# Side-chain substitutions in a minibinder against a Rhodobacterales protein

Our target was the Tat pathway signal sequence domain protein from Rhodobacterales.

Target sequence: MRLVGKGACALCVWMAGIASAQEEDLEGRIAVELNAVQTVEQACTLTFLITNGLGAAIDKAVYETVLFDTTGQVNRLTLFDFGTLPPARPRVRQFAVPDMACDRLGRILFNGAQTCDGSDLAEGVCGTALVPSSRTEIEVIG

Starting minibinder: QKYFNAFNLGLKKELTEEYLEEQYEKYKEGWRRIFVKKLLKSEEDFEKLYEKMYKEAKKALKKENQ

Predicted starting complex, target first:
């Protein structure tokens, strides 16, 4: 196979696409990523990385969440209290789900914000600006 | 690591059964709406799940106070 002289144009397209997009899409967003999970003594420890891209401090962010098992049944209704989220600083927050091995947890739904405290926050912004993701086999949606 | 549950107990340093009962009642209607109306599950299944979660929180409270 011979790749003669055509690689230069393809590289320009790839670099332009990467530079324009994904890291800066957090401006005006709250990124919550399930970064790791570990079963410890019959509890599933969830490690979230959360980044407040709103440009204003969040004094308290509490989310209504629904945890589904791997069969799709609701296992638990819970609040995730992420506490204080300074602007632009990634924060790590850990939560333990009791009586639940991580391999039984199939999906986490962030349904909305119960609490969104901050002096410069638009109403409802903690919910509307949230962008969930996961690096694990457990899906995170919202 | 913060303890979490439907009753928002992780922020209070001294947890009592009275506070747990207050939080259980405070959040019940909001969770019922999510479970029944948004997720289209039965009222009976909600009551069973919510009571189970309350019992789990009481058990955790007793361990904390030992």
């Amino acid at each position: 196979m011979r790749l003669v002289g055509k690689g230069a144009c393809a590289l320009c397209v790839w670099m332009a696409g990467i530079a324009s997009a994904q890291e800066e899409d957090l401006e005006g967003r709250i990124a919550v990523e399930l970064n790791a999970v570990q079963t410890v003594e019959q509890a599933c420890t969830l490690t979230f990385l959360i980044t407040n891209g709103l440009g204003a401090a969040i004094d308290k962010a509490v989310y209504e969440t629904v945890l589904f098992d791997t069969t799709g049944q609701v296992n638990r209704l819970t609040l995730f209290d992420f506490g204080t989220l300074p602007p632009a600083r990634p924060r790590v927050r850990q939560f333990a789900v009791p009586d639940m091995a991580c391999d039984r947890l199939g999906r986490i739904l962030f349904n909305g914000a119960q609490t969104c405290d901050g002096s410069d926050l638009a109403e409802g912004v903690c919910g509307t600006a949230l962008v969930p993701s996961s690096r694990t086999e457990i899906e995170v949606i919202g | 690591q913060k303890y979490f549950n439907a009753f928002n107990l992780g922020l209070k340093k001294e947890l009592t059964e009275e506070y747990l009962e207050e939080q259980y009642e405070k959040y019940k209607e909001g969770w019922r709406r999510i479970f029944v109306k948004k997720l289209l599950k039965s009222e009976e299944d909600f009551e069973k799940l919510y009571e189970k979660m309350y019992k789990e929180a009481k058990k955790a409270l007793k361990k904390e106070n030992q």

Every structure and outcome here was computed, by predicting the complex and assessing its interface, and none was measured.

## Design 1

We began with two substitutions in the binder's N-terminal loop, Asn5 to Leu and Ala6 to His. The Asn5 backbone had hydrogen-bonded to target Thr78 and Leu79, while Ala6 only grazed that strand.

The variant was predicted to bind worse than the starting design, which remained our reference. It could not be placed reliably on the target, so there were no contacts to explain why.

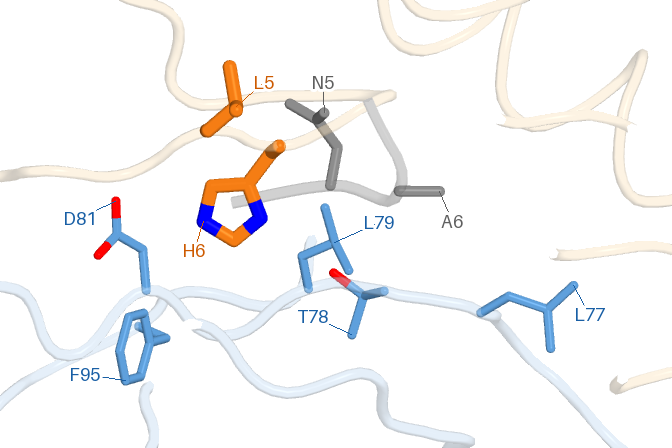
Asn5 to Leu and Ala6 to His on the reference pose, with old side chains gray, new ones orange, and target residues, including Leu77, Thr78 and Leu79, blue. Here and below, any dashes link polar atoms that lie close in one sampled model; the text counts only contacts that most of the models share.

## Design 2

Next came Asn5 to Trp, at that same hydrogen-bonding position, with Leu39 to Thr in the binder's first helix. Leu39 had rested against target Val66.

The calculation strongly disfavored the pair and left the binding geometry uncertain. An indole may have crowded the loop, or the smaller, polar threonine may have given up a hydrophobic contact.

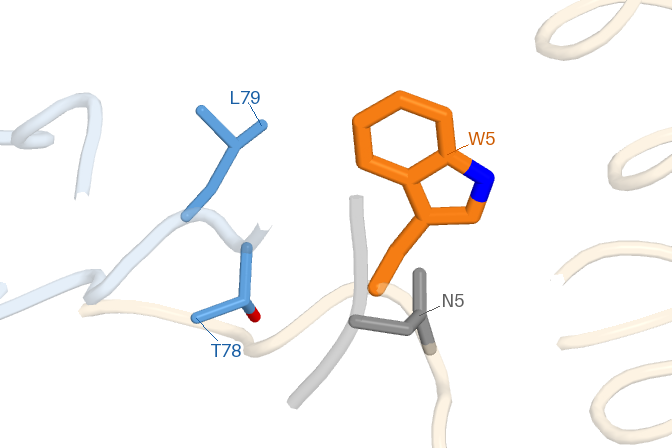
Asn5 to Trp, laid onto the reference pose beside target Thr78 and Leu79.

## Design 3

Here two binder aromatics changed, Phe4 to Leu in the loop and Tyr27 to Trp in the first helix. Phe4 had touched target Ala96, and Tyr27 had lain against target Leu79 and Gln114.

By the model, this design was less likely to bind. No dependable arrangement emerged, and either substitution could have been responsible.

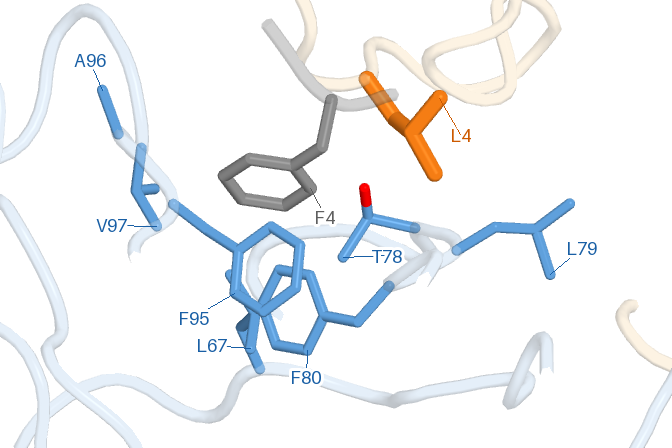
Phe4 to Leu among target residues including Leu67, Phe80, Phe95 and Ala96.

## Design 4

In the binder's second helix we had a single substitution, Leu49 to Phe. The leucine had sat against target Leu77.

Predicted binding was far worse, and the model could not settle on a placement. Both side chains are hydrophobic, so the trouble probably lay in the ring's size or shape.

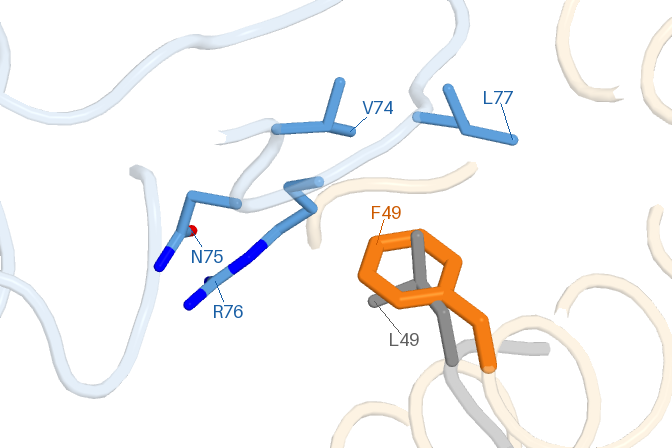
Leu49 to Phe beside target Val74, Asn75, Arg76 and Leu77.

## Design 5

This design combined Leu11 to Asp in the binder's loop with Met53 to Gln in its second helix. Leu11 had leaned on target Lys60, and Met53 on target Leu77.

It was predicted to bind far more tightly and became the reference. Gln53 lay against target Arg76 and Leu77 and hydrogen-bonded to the Leu77 backbone, while binder Ala6 also settled against Leu77. Asp11 had no consistent partner. An amide can satisfy the exposed edge of a strand much better than methionine can, which offered a plausible explanation, although neither substitution was tested alone.

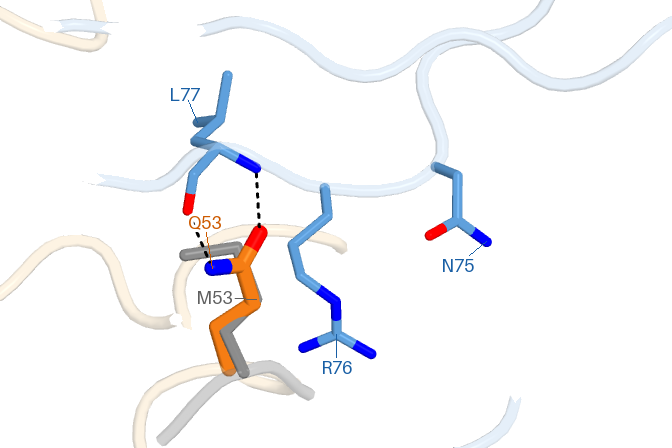
Met53 to Gln beside target Asn75, Arg76 and Leu77.

## Design 6

Back in the binder's loop came Phe4 to Tyr and Asn5 to Phe. In the new reference, Phe4 nestled among target Phe80, Phe95, Ala96, Val97 and Pro98, and Asn5 still made both backbone hydrogen bonds.

The model judged binding much less likely and gave no trustworthy complex. A hydroxyl in hydrophobic surroundings, or a bulky ring at position 5, might have unsettled the loop.

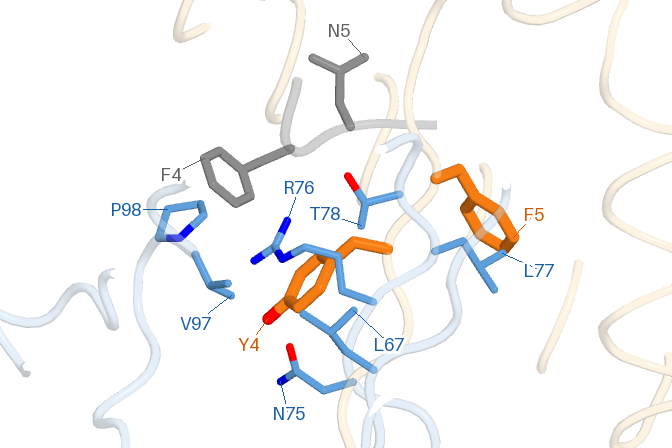
Phe4 to Tyr and Asn5 to Phe on the reference pose, near target Leu67, Leu77, Thr78 and Pro98.

## Design 7

At the binder's tip, the substitutions were Gln1 to Asn and Tyr3 to Arg. Gln1 had contacted target Ala96, while Tyr3 had no regular partner.

The pair was heavily disfavored by the calculation. Asn1 made no lasting contact, and Arg3 only brushed target Gln94. Although binder Tyr27 gained contact with target Leu79, Asn5 lost both hydrogen bonds and Ala6 left target Leu77. These peripheral changes seemed to have pulled the loop off the strand.

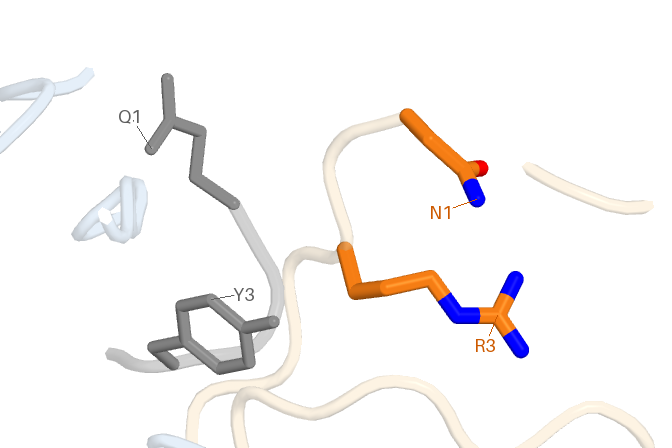
Gln1 to Asn and Tyr3 to Arg, with the old binder laid onto the new pose and no target residue close enough to draw.

## Design 8

Then came Ala6 to Pro, alone. This binder loop alanine had both touched target Leu77 and shared a backbone hydrogen bond with it.

The variant was predicted to bind more weakly. Pro6 only skimmed target Leu77 and Thr78, and binder Asn5 lost its bond to target Leu79. Proline lacks an amide hydrogen and restricts the backbone, which probably disturbed the pairing in this particular background.

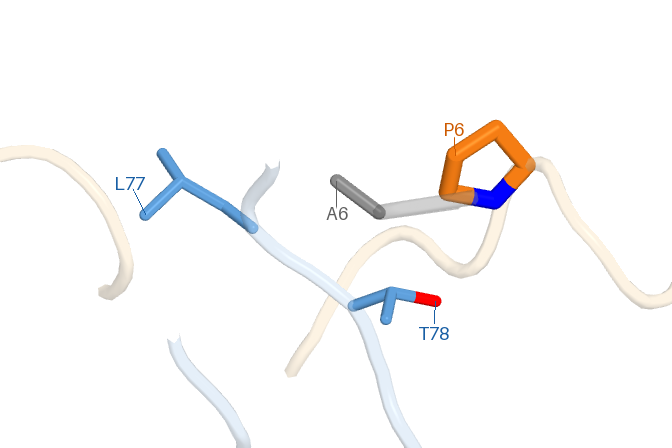
Ala6 to Pro beside target Leu77 and Thr78, with the old binder laid onto the new pose.

## Design 9

Asn8 to Met in the binder's loop accompanied Lys38 to Tyr in its first helix. Asn8 had rested on target Leu79, and Lys38 had hydrogen-bonded to target Asn111.

Binding was much less likely, by the model. With no reliable structure, we could only suspect that one or both of the original side chains had fitted their partners better.

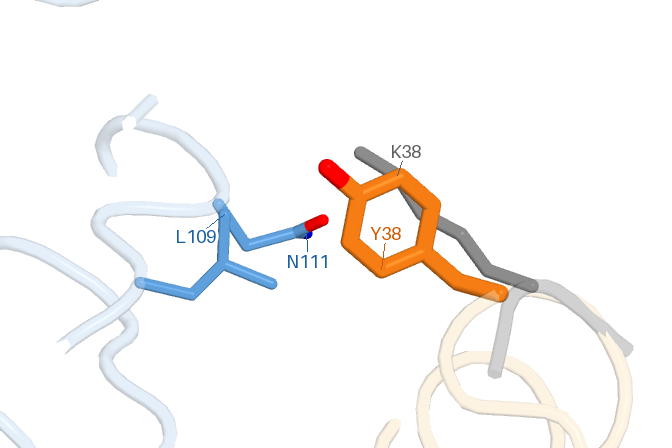
Lys38 to Tyr, laid onto the reference pose near target Leu109 and Asn111.

## Design 10

The binder's loop changed again, with Phe4 to Trp and Asn5 to Ala. Phe4 had occupied the hydrophobic patch around target Phe80 and Val97, while Asn5 held target Thr78 and Leu79.

This design was predicted to bind far worse. The binder shifted, leaving Trp4 away from the patch and Ala5 without the hydrogen bonds, both merely grazing the strand. The indole may have been too large, or alanine may have supported the loop's shape poorly.

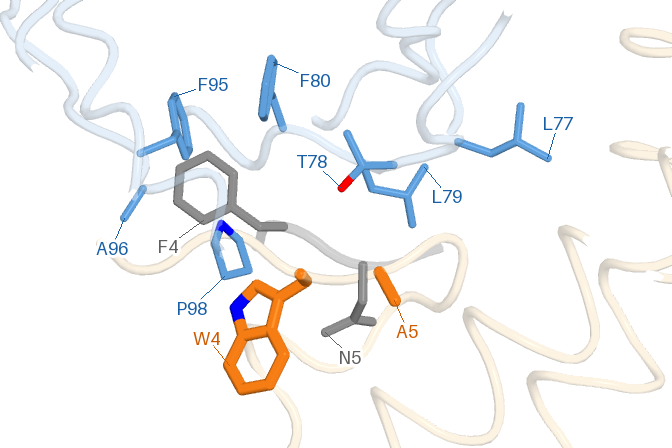
Phe4 to Trp and Asn5 to Ala, with target residues including Thr78, Leu79, Phe80 and Phe95.

## Design 11

In the binder's first helix, the substitution was Gly30 to Arg. The glycine had made no regular contact with the target.

The calculation favored it, and Arg30 was carried into the reference. It formed a salt bridge with target Glu64. Because nothing else was substituted, we could reasonably infer that the gain came from a long, positive side chain reaching that carboxylate.

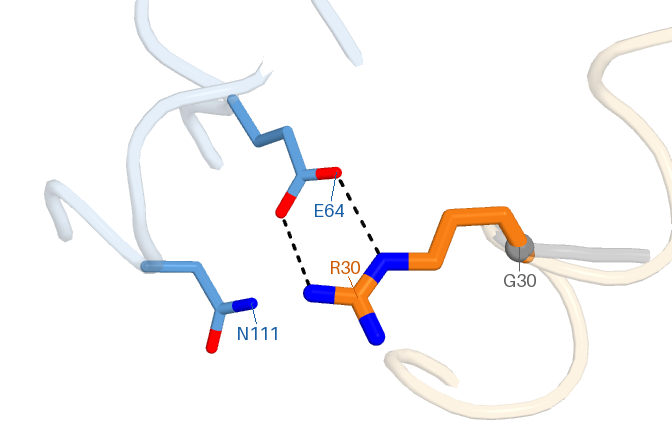
Gly30 to Arg near target Glu64 and Asn111.

## Design 12

Now consider binder Asn5 to Asp together with Arg30 to Lys. Asn5 had bonded to target Thr78 and Leu79, and Arg30 had paired with target Glu64.

Predicted binding was about the same, so the reference stayed. Asp5 kept only the Leu79 bond. Lys30 lay against Glu64, preserved the salt bridge and added a hydrogen bond to target Gln114. Conserving shape at one position and charge at the other seemed sufficient, though a loss and a gain could have cancelled.

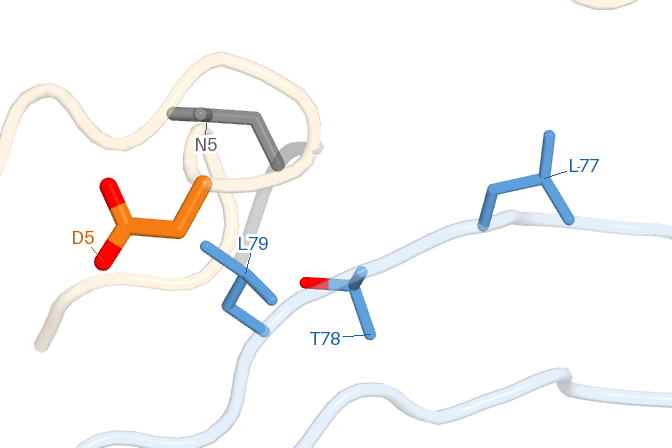
Asn5 to Asp beside target Leu77, Thr78 and Leu79.

## Design 13

Leu49 to Phe came up again, this time in a reference where that second-helix leucine touched both Val74 and Leu77 of the target.

Once more, predicted binding was far weaker. The ring contacted the whole target stretch from Val74 to Leu77, and binder Arg30 gained a bond to the backbone of target Ala113. However, binder Phe46 lost target Leu77, and binder Glu56 lost its salt bridge to target Arg76. The ring probably made its extra contacts by displacing the rest of the helix.

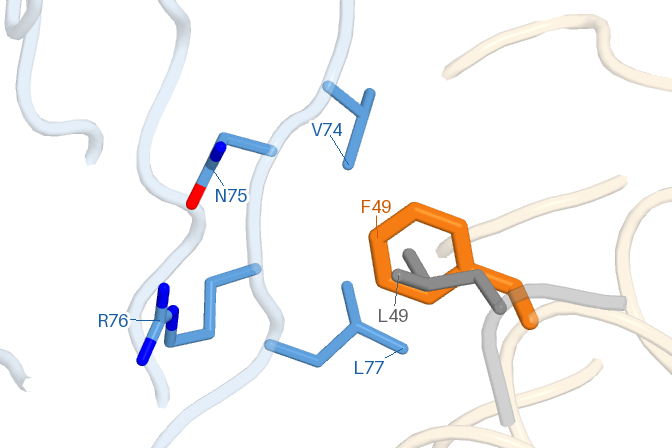
Leu49 to Phe alongside target residues Val74 through Leu77.

## Design 14

Two binder loop positions changed here, Tyr3 to His and Lys41 to Ser. Tyr3 had lightly touched target Thr78 and Phe80, and Lys41 had just reached target Gly72 and Val74.

The result was disfavored by the calculation. His3 brushed target Leu79 and Asp81, and Ser41 had no stable partner. Such faint contacts did not explain the decline.

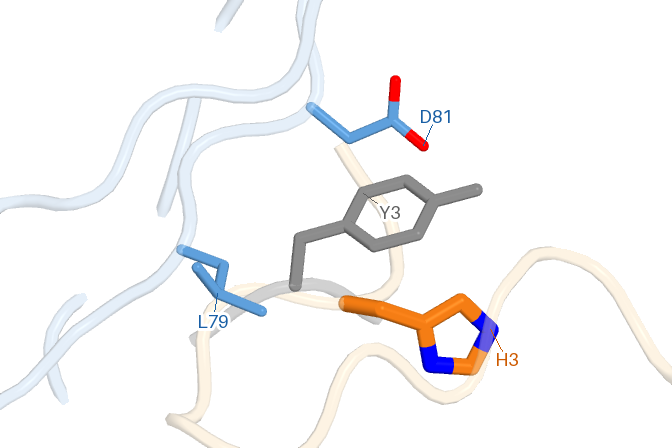
Tyr3 to His near target Leu79 and Asp81.

## Design 15

This design joined Asn5 to Phe with Arg30 to Ala. Those binder residues had supplied the backbone bonds to target Thr78 and Leu79 and the salt bridge to target Glu64.

By the model it was far less likely to bind, and its position on the target was unresolved. Alanine cannot form a salt bridge, and bulk at position 5 may have added to the cost.

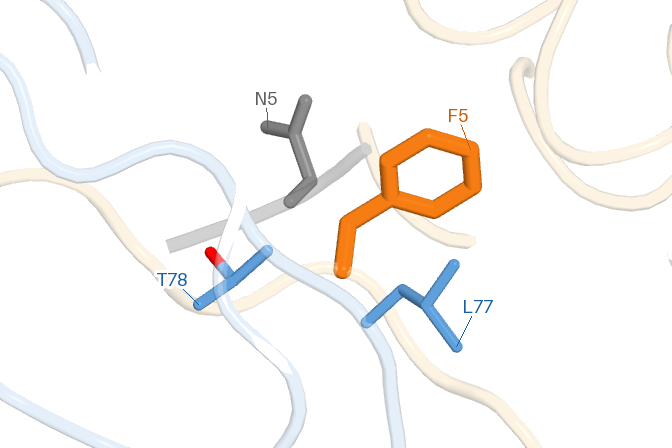
Asn5 to Phe beside target Leu77 and Thr78.

## Design 16

Phe4 to Tyr in the binder's loop came with Glu56 to Leu in its second helix. Phe4 had touched target Pro98 and bonded through its backbone to target Thr78. Glu56 had formed a salt bridge with target Arg76, close to the like charge of target Asp99.

The variant was predicted to bind worse. Tyr4 kept the backbone bond and lay against target Phe95, while Leu56 found no partner. Losing the salt bridge may have outweighed any relief from repulsion, though the tyrosine could also have contributed.

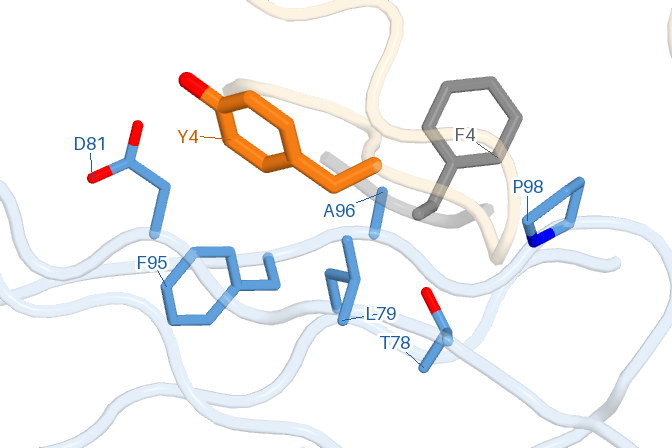
Phe4 to Tyr among target residues including Thr78, Phe95 and Pro98.

## Design 17

Next were Asp11 to Asn in the binder's loop and Ile34 to Lys in its first helix. In this reference, Asp11 formed a salt bridge with target Lys60, near the negative target Asp81, and Ile34 rested on target Asn111.

The calculation strongly disfavored the design and offered no convincing placement. Neutralizing Asp11 may have cost an attraction, or Lys34 may have brought a charge into a partly buried site.

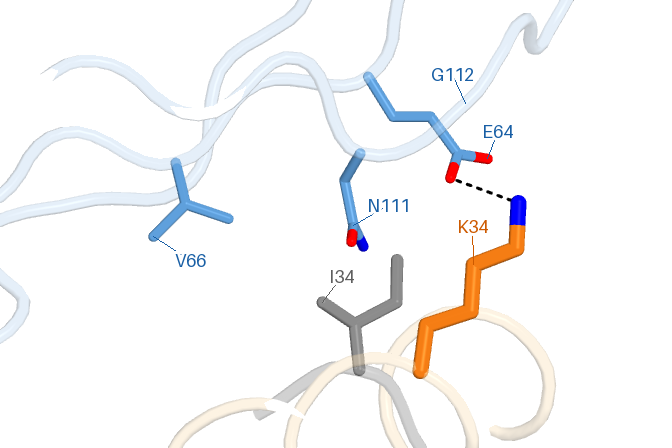
Ile34 to Lys near target Glu64, Val66, Asn111 and Gly112.

## Design 18

Here Ala6 to Pro in the binder's loop was paired with Tyr27 to Leu in its first helix. Ala6 had touched target Leu77 and bonded to its backbone, while Tyr27 had touched and hydrogen-bonded to target Gln114.

The pair was predicted to bind better and became the reference. Pro6 sat against Leu77 without the hydrogen bond, and Leu27 scarcely reached Gln114. Binder Phe4 gained target Leu67, binder Asn8 gained Gln114, and binder Glu56 was no longer close to target Asp99. Proline alone had been disfavored, but this time Asn5 kept both bonds. Perhaps the smaller Leu27, or the Arg30 acquired in between, let the loop settle differently.

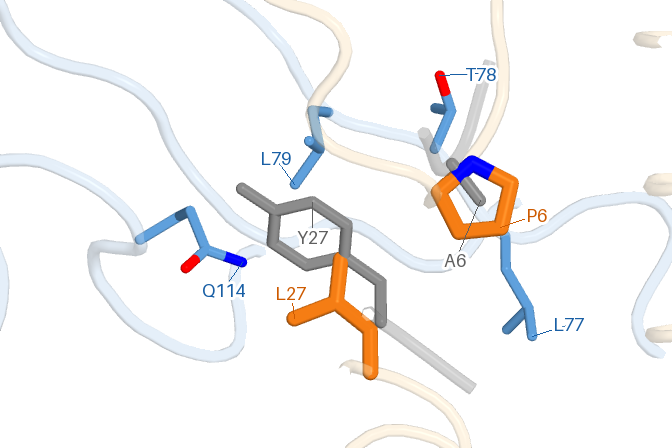
Ala6 to Pro and Tyr27 to Leu, with target Leu77, Thr78, Leu79 and Gln114.

## What the target asked of a binder

Design 18 was the best overall and was predicted to bind far better than the start, with a confidently modelled interface. It carried Ala6 to Pro, Leu11 to Asp, Tyr27 to Leu, Gly30 to Arg and Met53 to Gln.

Final sequence: QKYFNPFNLGDKKELTEEYLEEQYEKLKERWRRIFVKKLLKSEEDFEKLYEKQYKEAKKALKKENQ

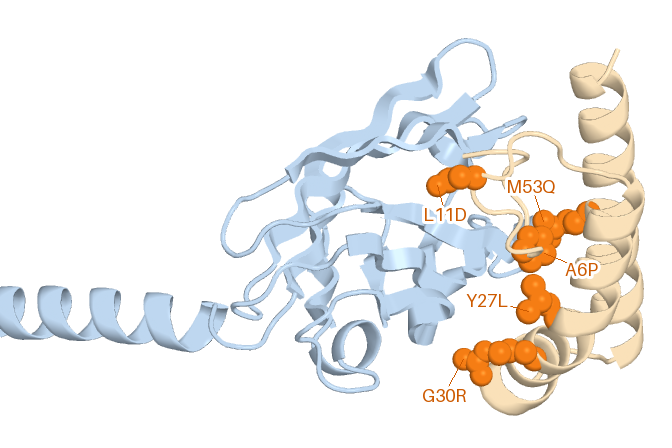
The whole final complex, with the target pale blue, the binder pale orange and side chains that differ from the start as orange spheres.

The predictions favored a binder that held the target strand from Arg76 to Leu79, through backbone hydrogen bonds from a compact, polar residue at position 5, an amide at 53 and a carboxylate at 56. Around these lay hydrophobic contacts: binder Phe4 against target Leu67, Phe80, Val97 and Pro98, and binder Trp31, Phe35, Leu39 and Leu49 across target Val66, Phe68, Val74, Leu77 and Leu79.

The clearest single gain was a positive side chain at binder position 30, facing target Glu64. The favored design also placed Asp11 opposite target Lys60, and Ile34 and Lys38 beside target Asn111.

The clearest thing to avoid was phenylalanine at position 49. Designs with large hydrophobic residues at position 5, replacements for Phe4 or Tyr3, or deleted salt bridges were also disfavored, although those changes always came in pairs. Proline at position 6 depended on its context. Overall, the predictions favored side chains that complemented the target while leaving neighboring hydrogen bonds and salt bridges in place.